The binder covers a surface formed largely by β-strands on a DUF2846 domain-containing protein from Dyadobacter, where exposed backbone runs beside a hydrophobic patch and basic side chains lie nearby. The binding effects and structures described here are all predictions, and none has been measured.

Target sequence (possibly one domain of the protein): MKAHYLLFSLICLAAPFAGMAQVQRMAVPVVNTSYSKGDNGYFFALRDVPLSQNQFIFSADLLKKAIYVKGDRNIALSHTMTVKTAKGFDMYFSANDYNITLAIKEARAMDDQTIEYKGTLFVRHGSEKEKIAVHGFQNR

Starting 78-residue binder: MSEEEFERFVERLKEYGIYDPEKEEYLAVVYLGENEDGSLPFLVIEKRGRPYRAKKAVLDENGNLVKKPEDVEVELND

A model of the two together, with the target as the first chain:
């Protein structure tokens, strides 16, 4: 309950507005504003967006539940596996209609608790495929 | 990928010795979904160990190896 507040709290806070009958979904850009340097998890932004802006398009918590931000929608996914390679790692996430791979090629320790990453987010939704350059960090 | 296509690629992985069920117990052979270039990545995951040992093999549509198989480690969801 506590460690995944970022994902569940976001969902809970959005539910009252998302339930309005006049609009099938409230179109709210979702930025993970509850980010803090002490939160454990993974947080990724577009490669050309500074991490200091807290505009993350993909995040995952310690329970390996993830949120992918597509436009004004949040897609919740569950971690399925992590494949560790010689140079990095690939994390796989799935939902009913989405499959996402976070492929990390570069890692750099910033301090004892924070690792910076550069990589690629591969998003598959039905027959559509998207390749997004990202960077981010993990708080351990 | 159909069941018939999947079984055909598994037979190719056996021919290459990447999947060798007579010599090792396996947890799963997993198709990872088509890469952008049309190649077909598979994981061959051994049953023993934590994290799991596995080989990643990438085949083309005809079942030929695209590159040398890679030894990897796999952590499954809890």
């Amino acid at each position: 309950m506590k460690a995944h507040y970022l994902l569940f709290s976001l969902i809970c806070l959005a539910a009252p507005f998302a339930g309005m009958a006049q609009v099938q979904r409230m179109a709210v850009p979702v930025v993970n504003t509850s980010y803090s340097k002490g939160d454990n998890g993974y947080f990724f932004a577009l490669r050309d967006v500074p991490l200091s802006q807290n505009q993350f398009i993909f995040s995952a918590d310690l329970l390996k539940k993830a949120i992918y931000v597509k436009g004004d929608r949040n897609i919740a996914l569950s971690h399925t596996m992590t494949v560790k390679t010689a140079k990095g790692f690939d994390m796989y996430f799935s939902a009913n209609d989405y499959n996402i791979t976070l492929a990390i090629k570069e890692a750099r320790a910033m301090d004892d608790q924070t690792i910076e990453y550069k990589g690629t987010l591969f998003v598959r939704h039905g027959s559509e495929k998207e390749k997004i350059a990202v960077h981010g960090f993990q708080n351990r | 990928m159909s069941e018939e296509e999947f079984e055909r690629f598994v037979e190719r992985l056996k021919e290459y010795g990447i999947y060798d069920p007579e010599k090792e117990e396996y947890l799963a052979v997993v198709y990872l979904g088509e890469n952008e270039d049309g190649s077909l990545p598979f994981l061959v995951i051994e049953k023993r160990g934590r994290p799991y040992r596995a080989k990643k093999a990438v085949l083309d549509e005809n079942g030929n190896l695209v590159k040398k198989p890679e030894d990897v480690e796999v952590e499954l969801n809890d």

At the start, the binder's fourth strand and the loop after it pair with the target's backbone at T80, T82 and K84. Binder residues L32, L43, V72, V74 and L76 together cover the target's M81, V83 and Y92, while binder E34 and E36 reach its R124 and K131. Each design is made from and compared with the reference, the best binder so far.

## Design 1

Predicted binding verdict for V72W, E75S and N77L in the binder: worsened. In the reference, V72 rests on the target's V83 and T85, E75 forms a salt bridge with its K64, and N77 lies against its H79 and T80. The variant cannot be placed reliably, so its contacts are unknown. Tryptophan may crowd a site that suits valine, but the three changes cannot be separated.

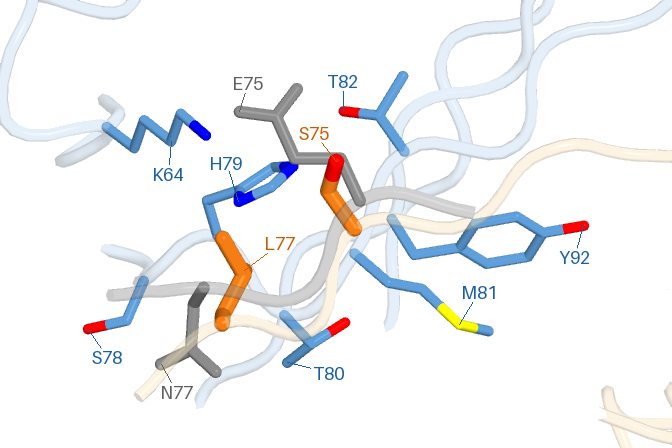
Binder changes N77L and E75S are laid onto the earlier pose near target K64, H79, T80 and T82, with old side chains gray, new ones orange and target residues blue. Only one of the repeated predictions is pictured each time, with dashes for its possible hydrogen bonds; the description keeps to bonds found in a majority of the models.

## Design 2

The G33L, E73P variant is predicted to bind the target less strongly than the reference. No dependable pose emerges. Binder G33 is a loop residue that only grazes target R124, whereas binder E73 pairs with the backbone of target K84. Proline lacks an amide hydrogen and fits poorly in strands, so it could disrupt this pairing; leucine may also restrict the loop.

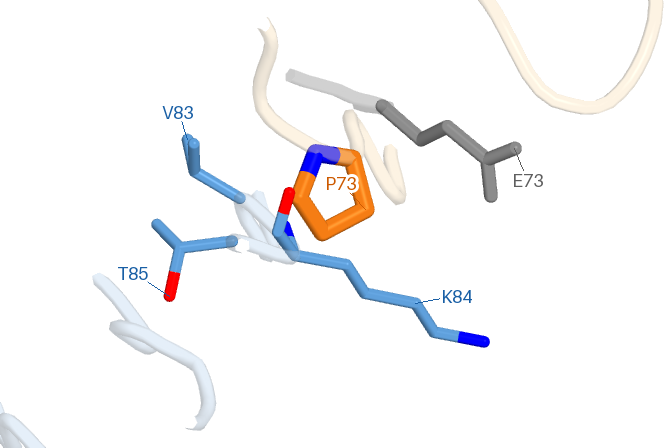
E73P is laid onto the earlier pose beside target V83, K84 and T85.

## Design 3

Set against the reference, the V72D, N77L variant is inferior in predicted binding. Its position on the target is uncertain. Aspartate would put a charge where binder V72 meets target V83, which is probably costly. However, N77L is shared with design 1, so losing the polar side chain beside target H79 could contribute to both results.

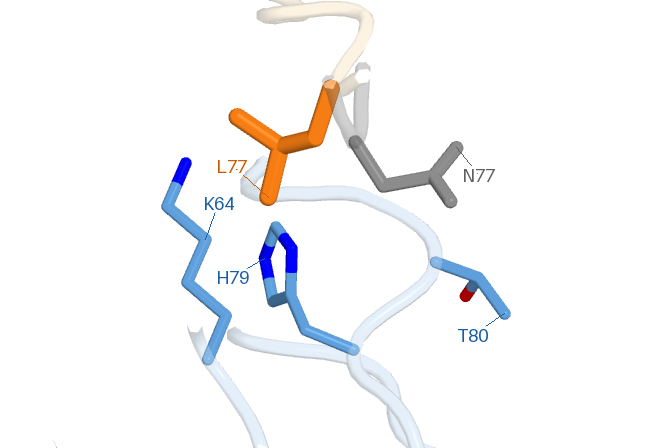
N77L is laid onto the earlier pose near target K64, H79 and T80.

## Design 4

With E34D and E36M in the binder, predicted binding improves. The shorter D34 keeps a backbone hydrogen bond to target R124 and adds a salt bridge with target K129. M36 gives up the glutamate's salt bridge with target K131 and instead lies against F122 and K129, a plausible fit for a flexible, nonpolar side chain. As the pose shifts, binder N35 gains a backbone hydrogen bond to K129, and binder L43 loses touch with target V83. Both changes pass into the reference.

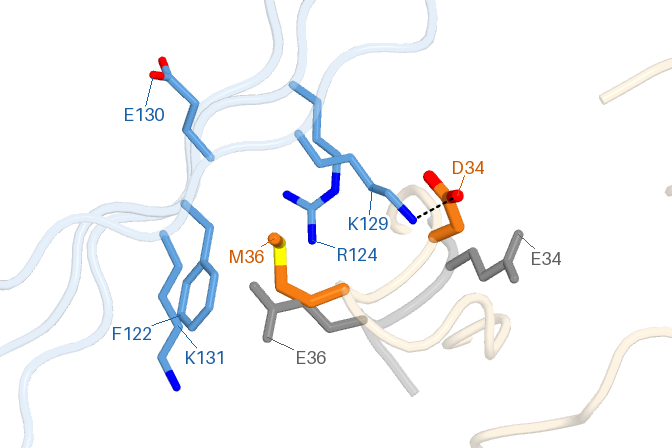
E36M and E34D are shown with target F122, R124, K129, E130 and K131.

## Design 5

The G33A, L76G variant is expected to bind far less strongly than the reference. It has no reliable pose. Binder L76 helps cover target M81, and glycine would remove that cover while loosening the backbone. Alanine may also be unwelcome at binder position 33, near target R124, if the loop needs a shape that only glycine adopts easily.

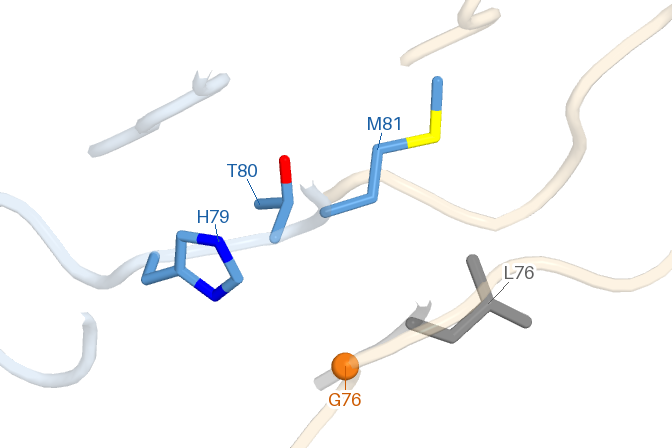
L76G is shown beside target H79, T80 and M81.

## Design 6

The N35Q, V74D variant is compared with the reference, and its computed binding is far inferior. The model finds no convincing placement. Binder N35 bonds to target K129 through backbone, an interaction glutamine could in principle keep. Binder V74 sits against target M81, so the likelier cause is a charge introduced into a hydrophobic contact, by a residue that also favors strands less than valine does.

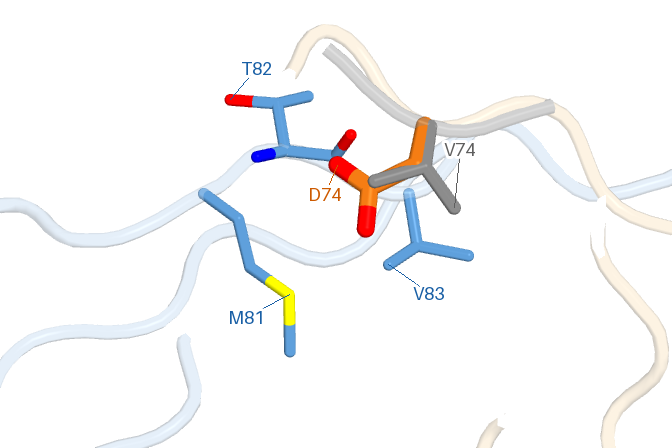
V74D is laid onto the earlier pose beside target M81, T82 and V83.

## Design 7

Predicted binding verdict for E70L and N77D: about steady. Binder E70 only brushes target T85 and A86, and leucine makes no lasting contact. In a shifted pose, binder D77 replaces the asparagine's hydrogen bonds to target K64 and the H79 backbone with a hydrogen bond to H79, while staying paired with T80. This looks like an even exchange, and the reference is unchanged.

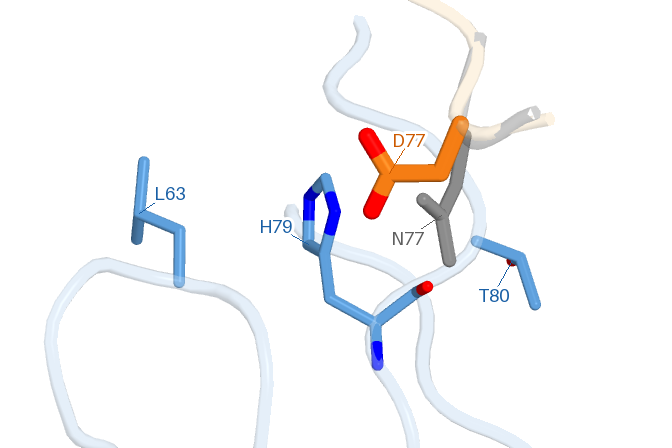
N77D is shown near target L63, H79 and T80, with the old binder laid onto the new pose.

## Design 8

For the M36R, E70G, E75L variant, the prediction is weaker binding than the reference. No pose can be trusted. Arginine would replace the methionine on target F122 and K129 with a positive charge near several basic residues, which may be unfavorable. Binder E70 is peripheral and E75 now contributes only backbone pairing with target T82, although glycine and leucine could still affect their strand.

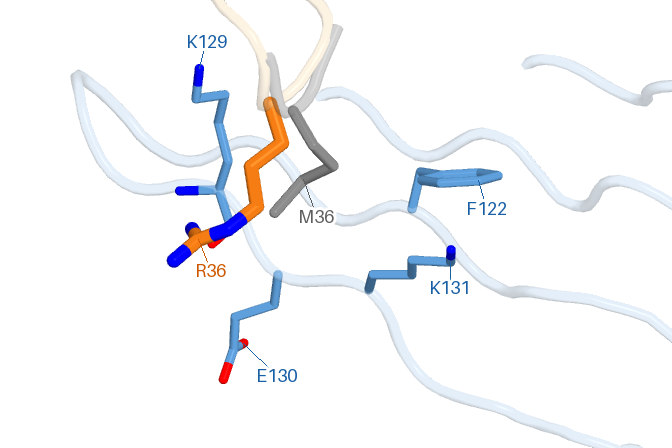
M36R is laid onto the earlier pose near target F122, K129, E130 and K131.

## Design 9

Against the reference, the V72Q, E75L variant shows inferior predicted binding. Its placement is again unresolved. Glutamine would bring a polar group to the contact between binder V72 and target V83, and would remove a strand-favoring, β-branched residue. Tryptophan, aspartate and glutamine at position 72 all accompany losses, suggesting a preference for a compact hydrophobic residue, but E75L is shared with design 8 and may also matter.

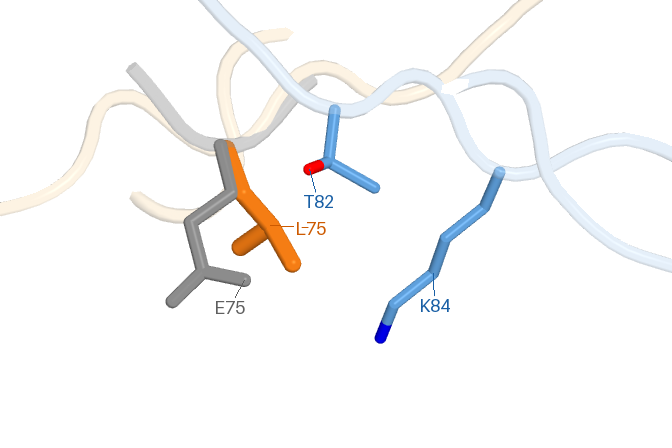
E75L is shown beside target T82 and K84.

## Design 10

With A28L, E73Q and E75I in the binder, computed binding improves. The contacts do not explain the gain: position 28 stays clear of the target, and Q73 and I75 keep the same backbone bonds to target K84 and T82. Isoleucine's preference for strands may help hold the pairing geometry, or leucine may stabilize the binder's fold. All three changes are carried forward.

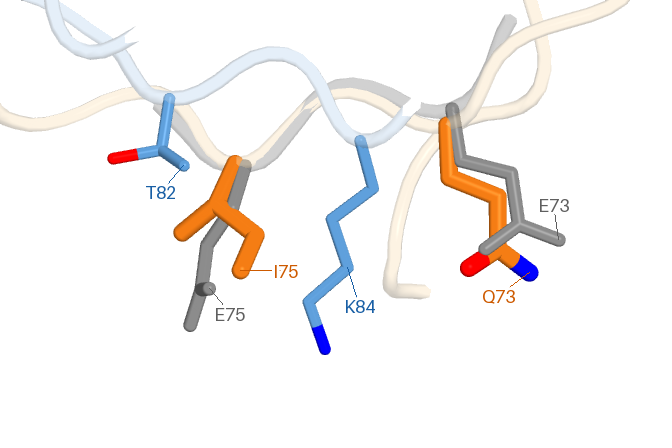
E75I and E73Q are shown with target T82 and K84.

## Design 11

The E3R, L43F variant is predicted to bind more strongly than the reference. Binder position 3, in the first helix, is away from the interface before and after. On the second strand, L43 reaches only target M81, whereas F43 spans M81, V83 and Y92. The pose shifts, and binder V30 and L32 also settle onto M81. Fuller coverage of the hydrophobic patch is the likely explanation, although L43F is not tested alone. This variant becomes the reference.

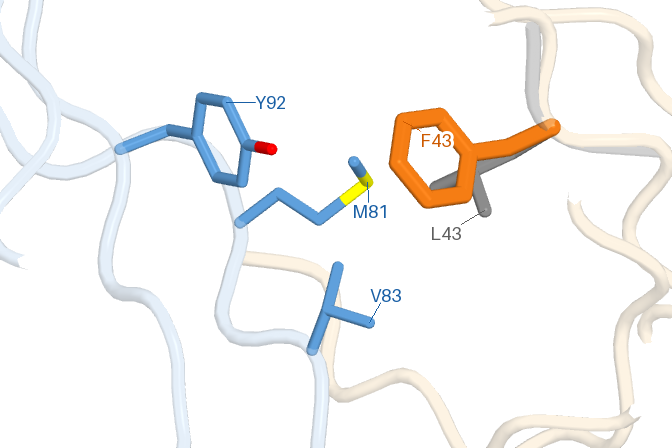
L43F is shown with target M81, V83 and Y92, with the old binder laid onto the new pose.

## Design 12

Measured against the reference only in the model, the E25D, V29T variant is far inferior in binding. Neither original residue holds a steady target contact. Binder D25 now skims the target's K2, A3 and H4, binder T29 meets its F8, and binder Y31 meets its Y92. Meanwhile, binder V30 and L32 leave M81, and L32 also leaves Y92. The new contacts appear to be poor compensation for uncovering the hydrophobic patch.

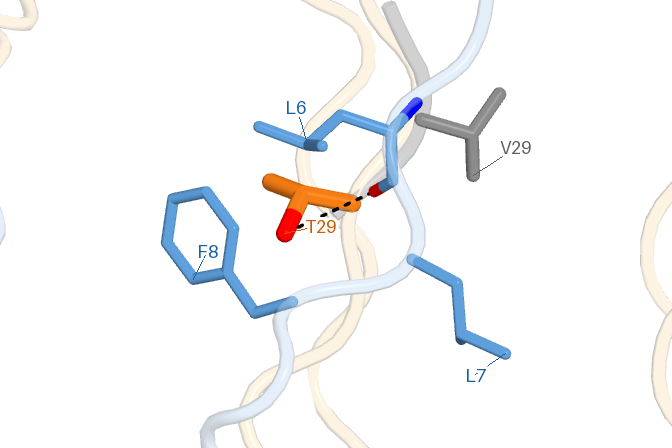
V29T is shown near target L6, L7 and F8.

## Design 13

Predicted binding verdict for E25L, Y31L and N77H: greatly worsened. Binder positions 25 and 31 start without steady contacts; L25 now grazes target H4, and L31 forms a backbone hydrogen bond to target R124. Binder H77 stays against target H79 and T80 but loses the bond to the H79 backbone.

In the shifted pose, binder F6, V30 and L32 meet target Y5, Y92 and N99, respectively. As in design 12, V30 and L32 leave M81 and L32 leaves Y92, which again suggests that their original placement matters.

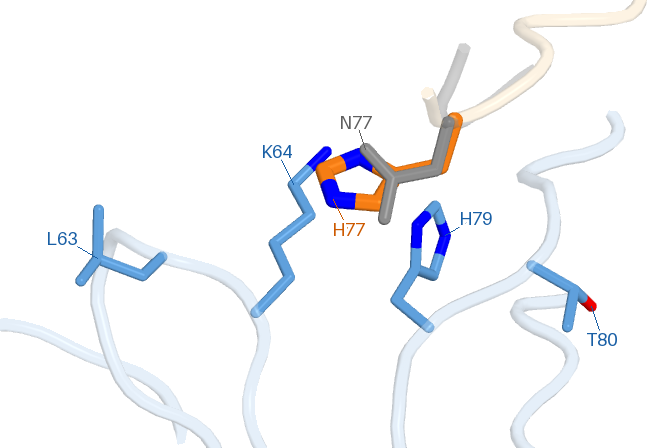
N77H is shown with target L63, K64, H79 and T80.

## Design 14

The K23F, M36E variant is expected to bind less strongly than the reference. Binder position 23 stays off the target. Restoring glutamate at position 36 recovers the salt bridge with target K131 and keeps contact with F122, but forfeits methionine's contacts with K129 and E130, including a backbone hydrogen bond to K129. Binder D34 also loses its salt bridge with K129. Together with design 4, this suggests that engaging K129 is worth more than pairing with K131.

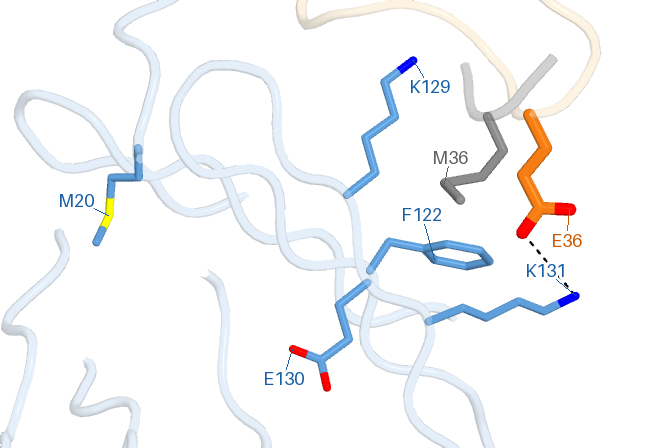
M36E is shown with target M20, F122, K129, E130 and K131.

## Design 15

The L27V, V29T variant is set against the reference, and its predicted binding is far inferior. It yields no reliable pose, and contacts offer no explanation, since neither original residue steadily touches the target. Both lie in the binder's first strand and may support the fold that presents V30 and L32. V29T is common to this large loss and that of design 12, but is never isolated.

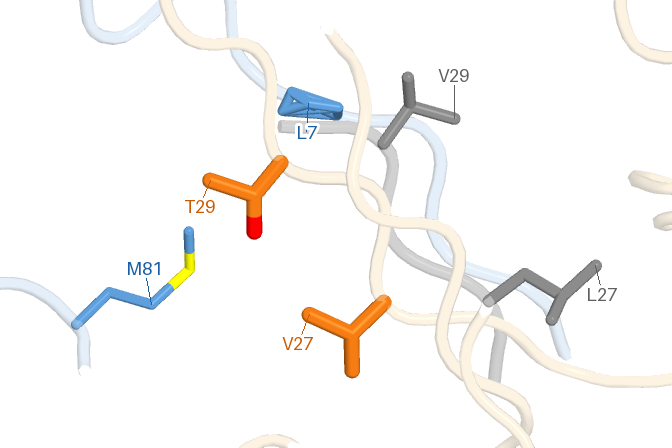
V29T and L27V are laid onto the earlier pose, with target L7 and M81 drawn.

## Design 16

With R3N, G33P and V74Q in the binder, predicted binding worsens sharply. The complex cannot be modelled with confidence. Binder R3 is outside the interface, but proline would constrain the loop near target R124, and glutamine would put a polar group against target M81. The result agrees with earlier losses involving positions 33 and 74, without distinguishing between them.

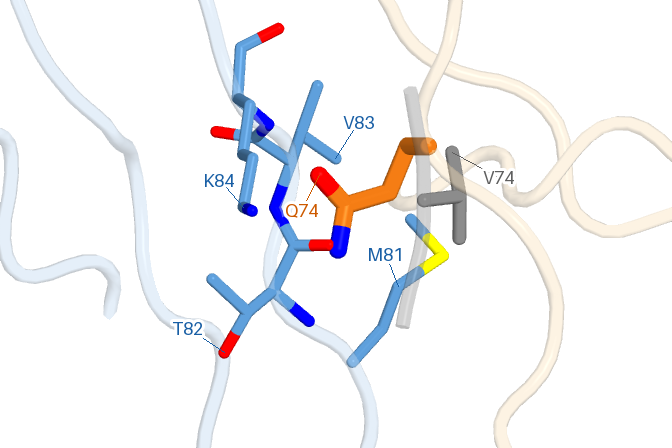
V74Q is laid onto the earlier pose beside target M81, T82, V83 and K84.

## Design 17

The I75F, N77D variant is predicted to bind more strongly than the reference. Binder F75 keeps the backbone bond to target T82 and now also lies against that residue. In the shifted pose, binder D77 hydrogen-bonds to target H79 in place of the asparagine's bond to its backbone, and loses both packing and backbone pairing with T80. Because N77D accompanies little net change in design 7, the aromatic ring is the more plausible source of the gain, though the backgrounds differ. Both changes are kept.

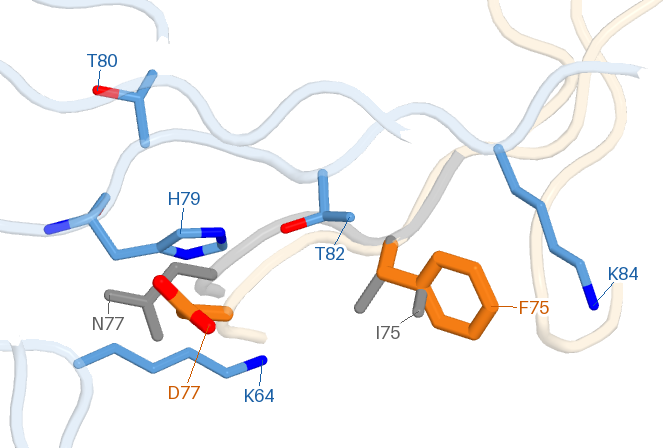
I75F and N77D are shown with target K64, H79, T80, T82 and K84.

## What the predictions favor

Design 17 is the best overall, with a confidently modelled interface and far better predicted binding than the start. It carries E3R, A28L, E34D, E36M, L43F, E73Q, E75F and N77D.

Final binder: MSREEFERFVERLKEYGIYDPEKEEYLLVVYLGDNMDGSLPFFVIEKRGRPYRAKKAVLDENGNLVKKPEDVQVFLDD

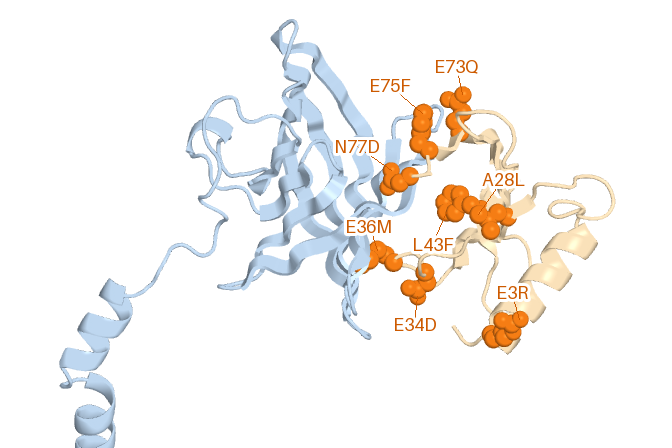
The whole final complex is shown with the target pale blue, the binder pale orange and side chains that differ from the start as orange spheres.

The predictions favor a binder that covers target M81, V83 and Y92 with nonpolar side chains: compact valines at binder positions 30, 72 and 74, leucines at 32 and 76, and an aromatic ring at 43. Alongside this patch, binder positions 73 and 75 pair with the backbone of target K84 and T82. Phenylalanine at 75 adds packing on T82, and a small polar residue at 77 hydrogen-bonds to H79.

Toward the basic part of the surface, they favor a short acidic side chain at binder position 34 for target R124 and K129, a backbone bond from position 35 to K129, and methionine at 36 against F122 and K129.

Since changes are only tested in combination, the cautions are inferences. The predictions disfavor polar or bulky residues at binder position 72, polar ones at 74, charge at 36, proline in the pairing strand and removal of the L76 side chain. They also favor retaining G33 and the binder's V29, which make little or no contact but may keep the hydrophobic residues in place over target M81.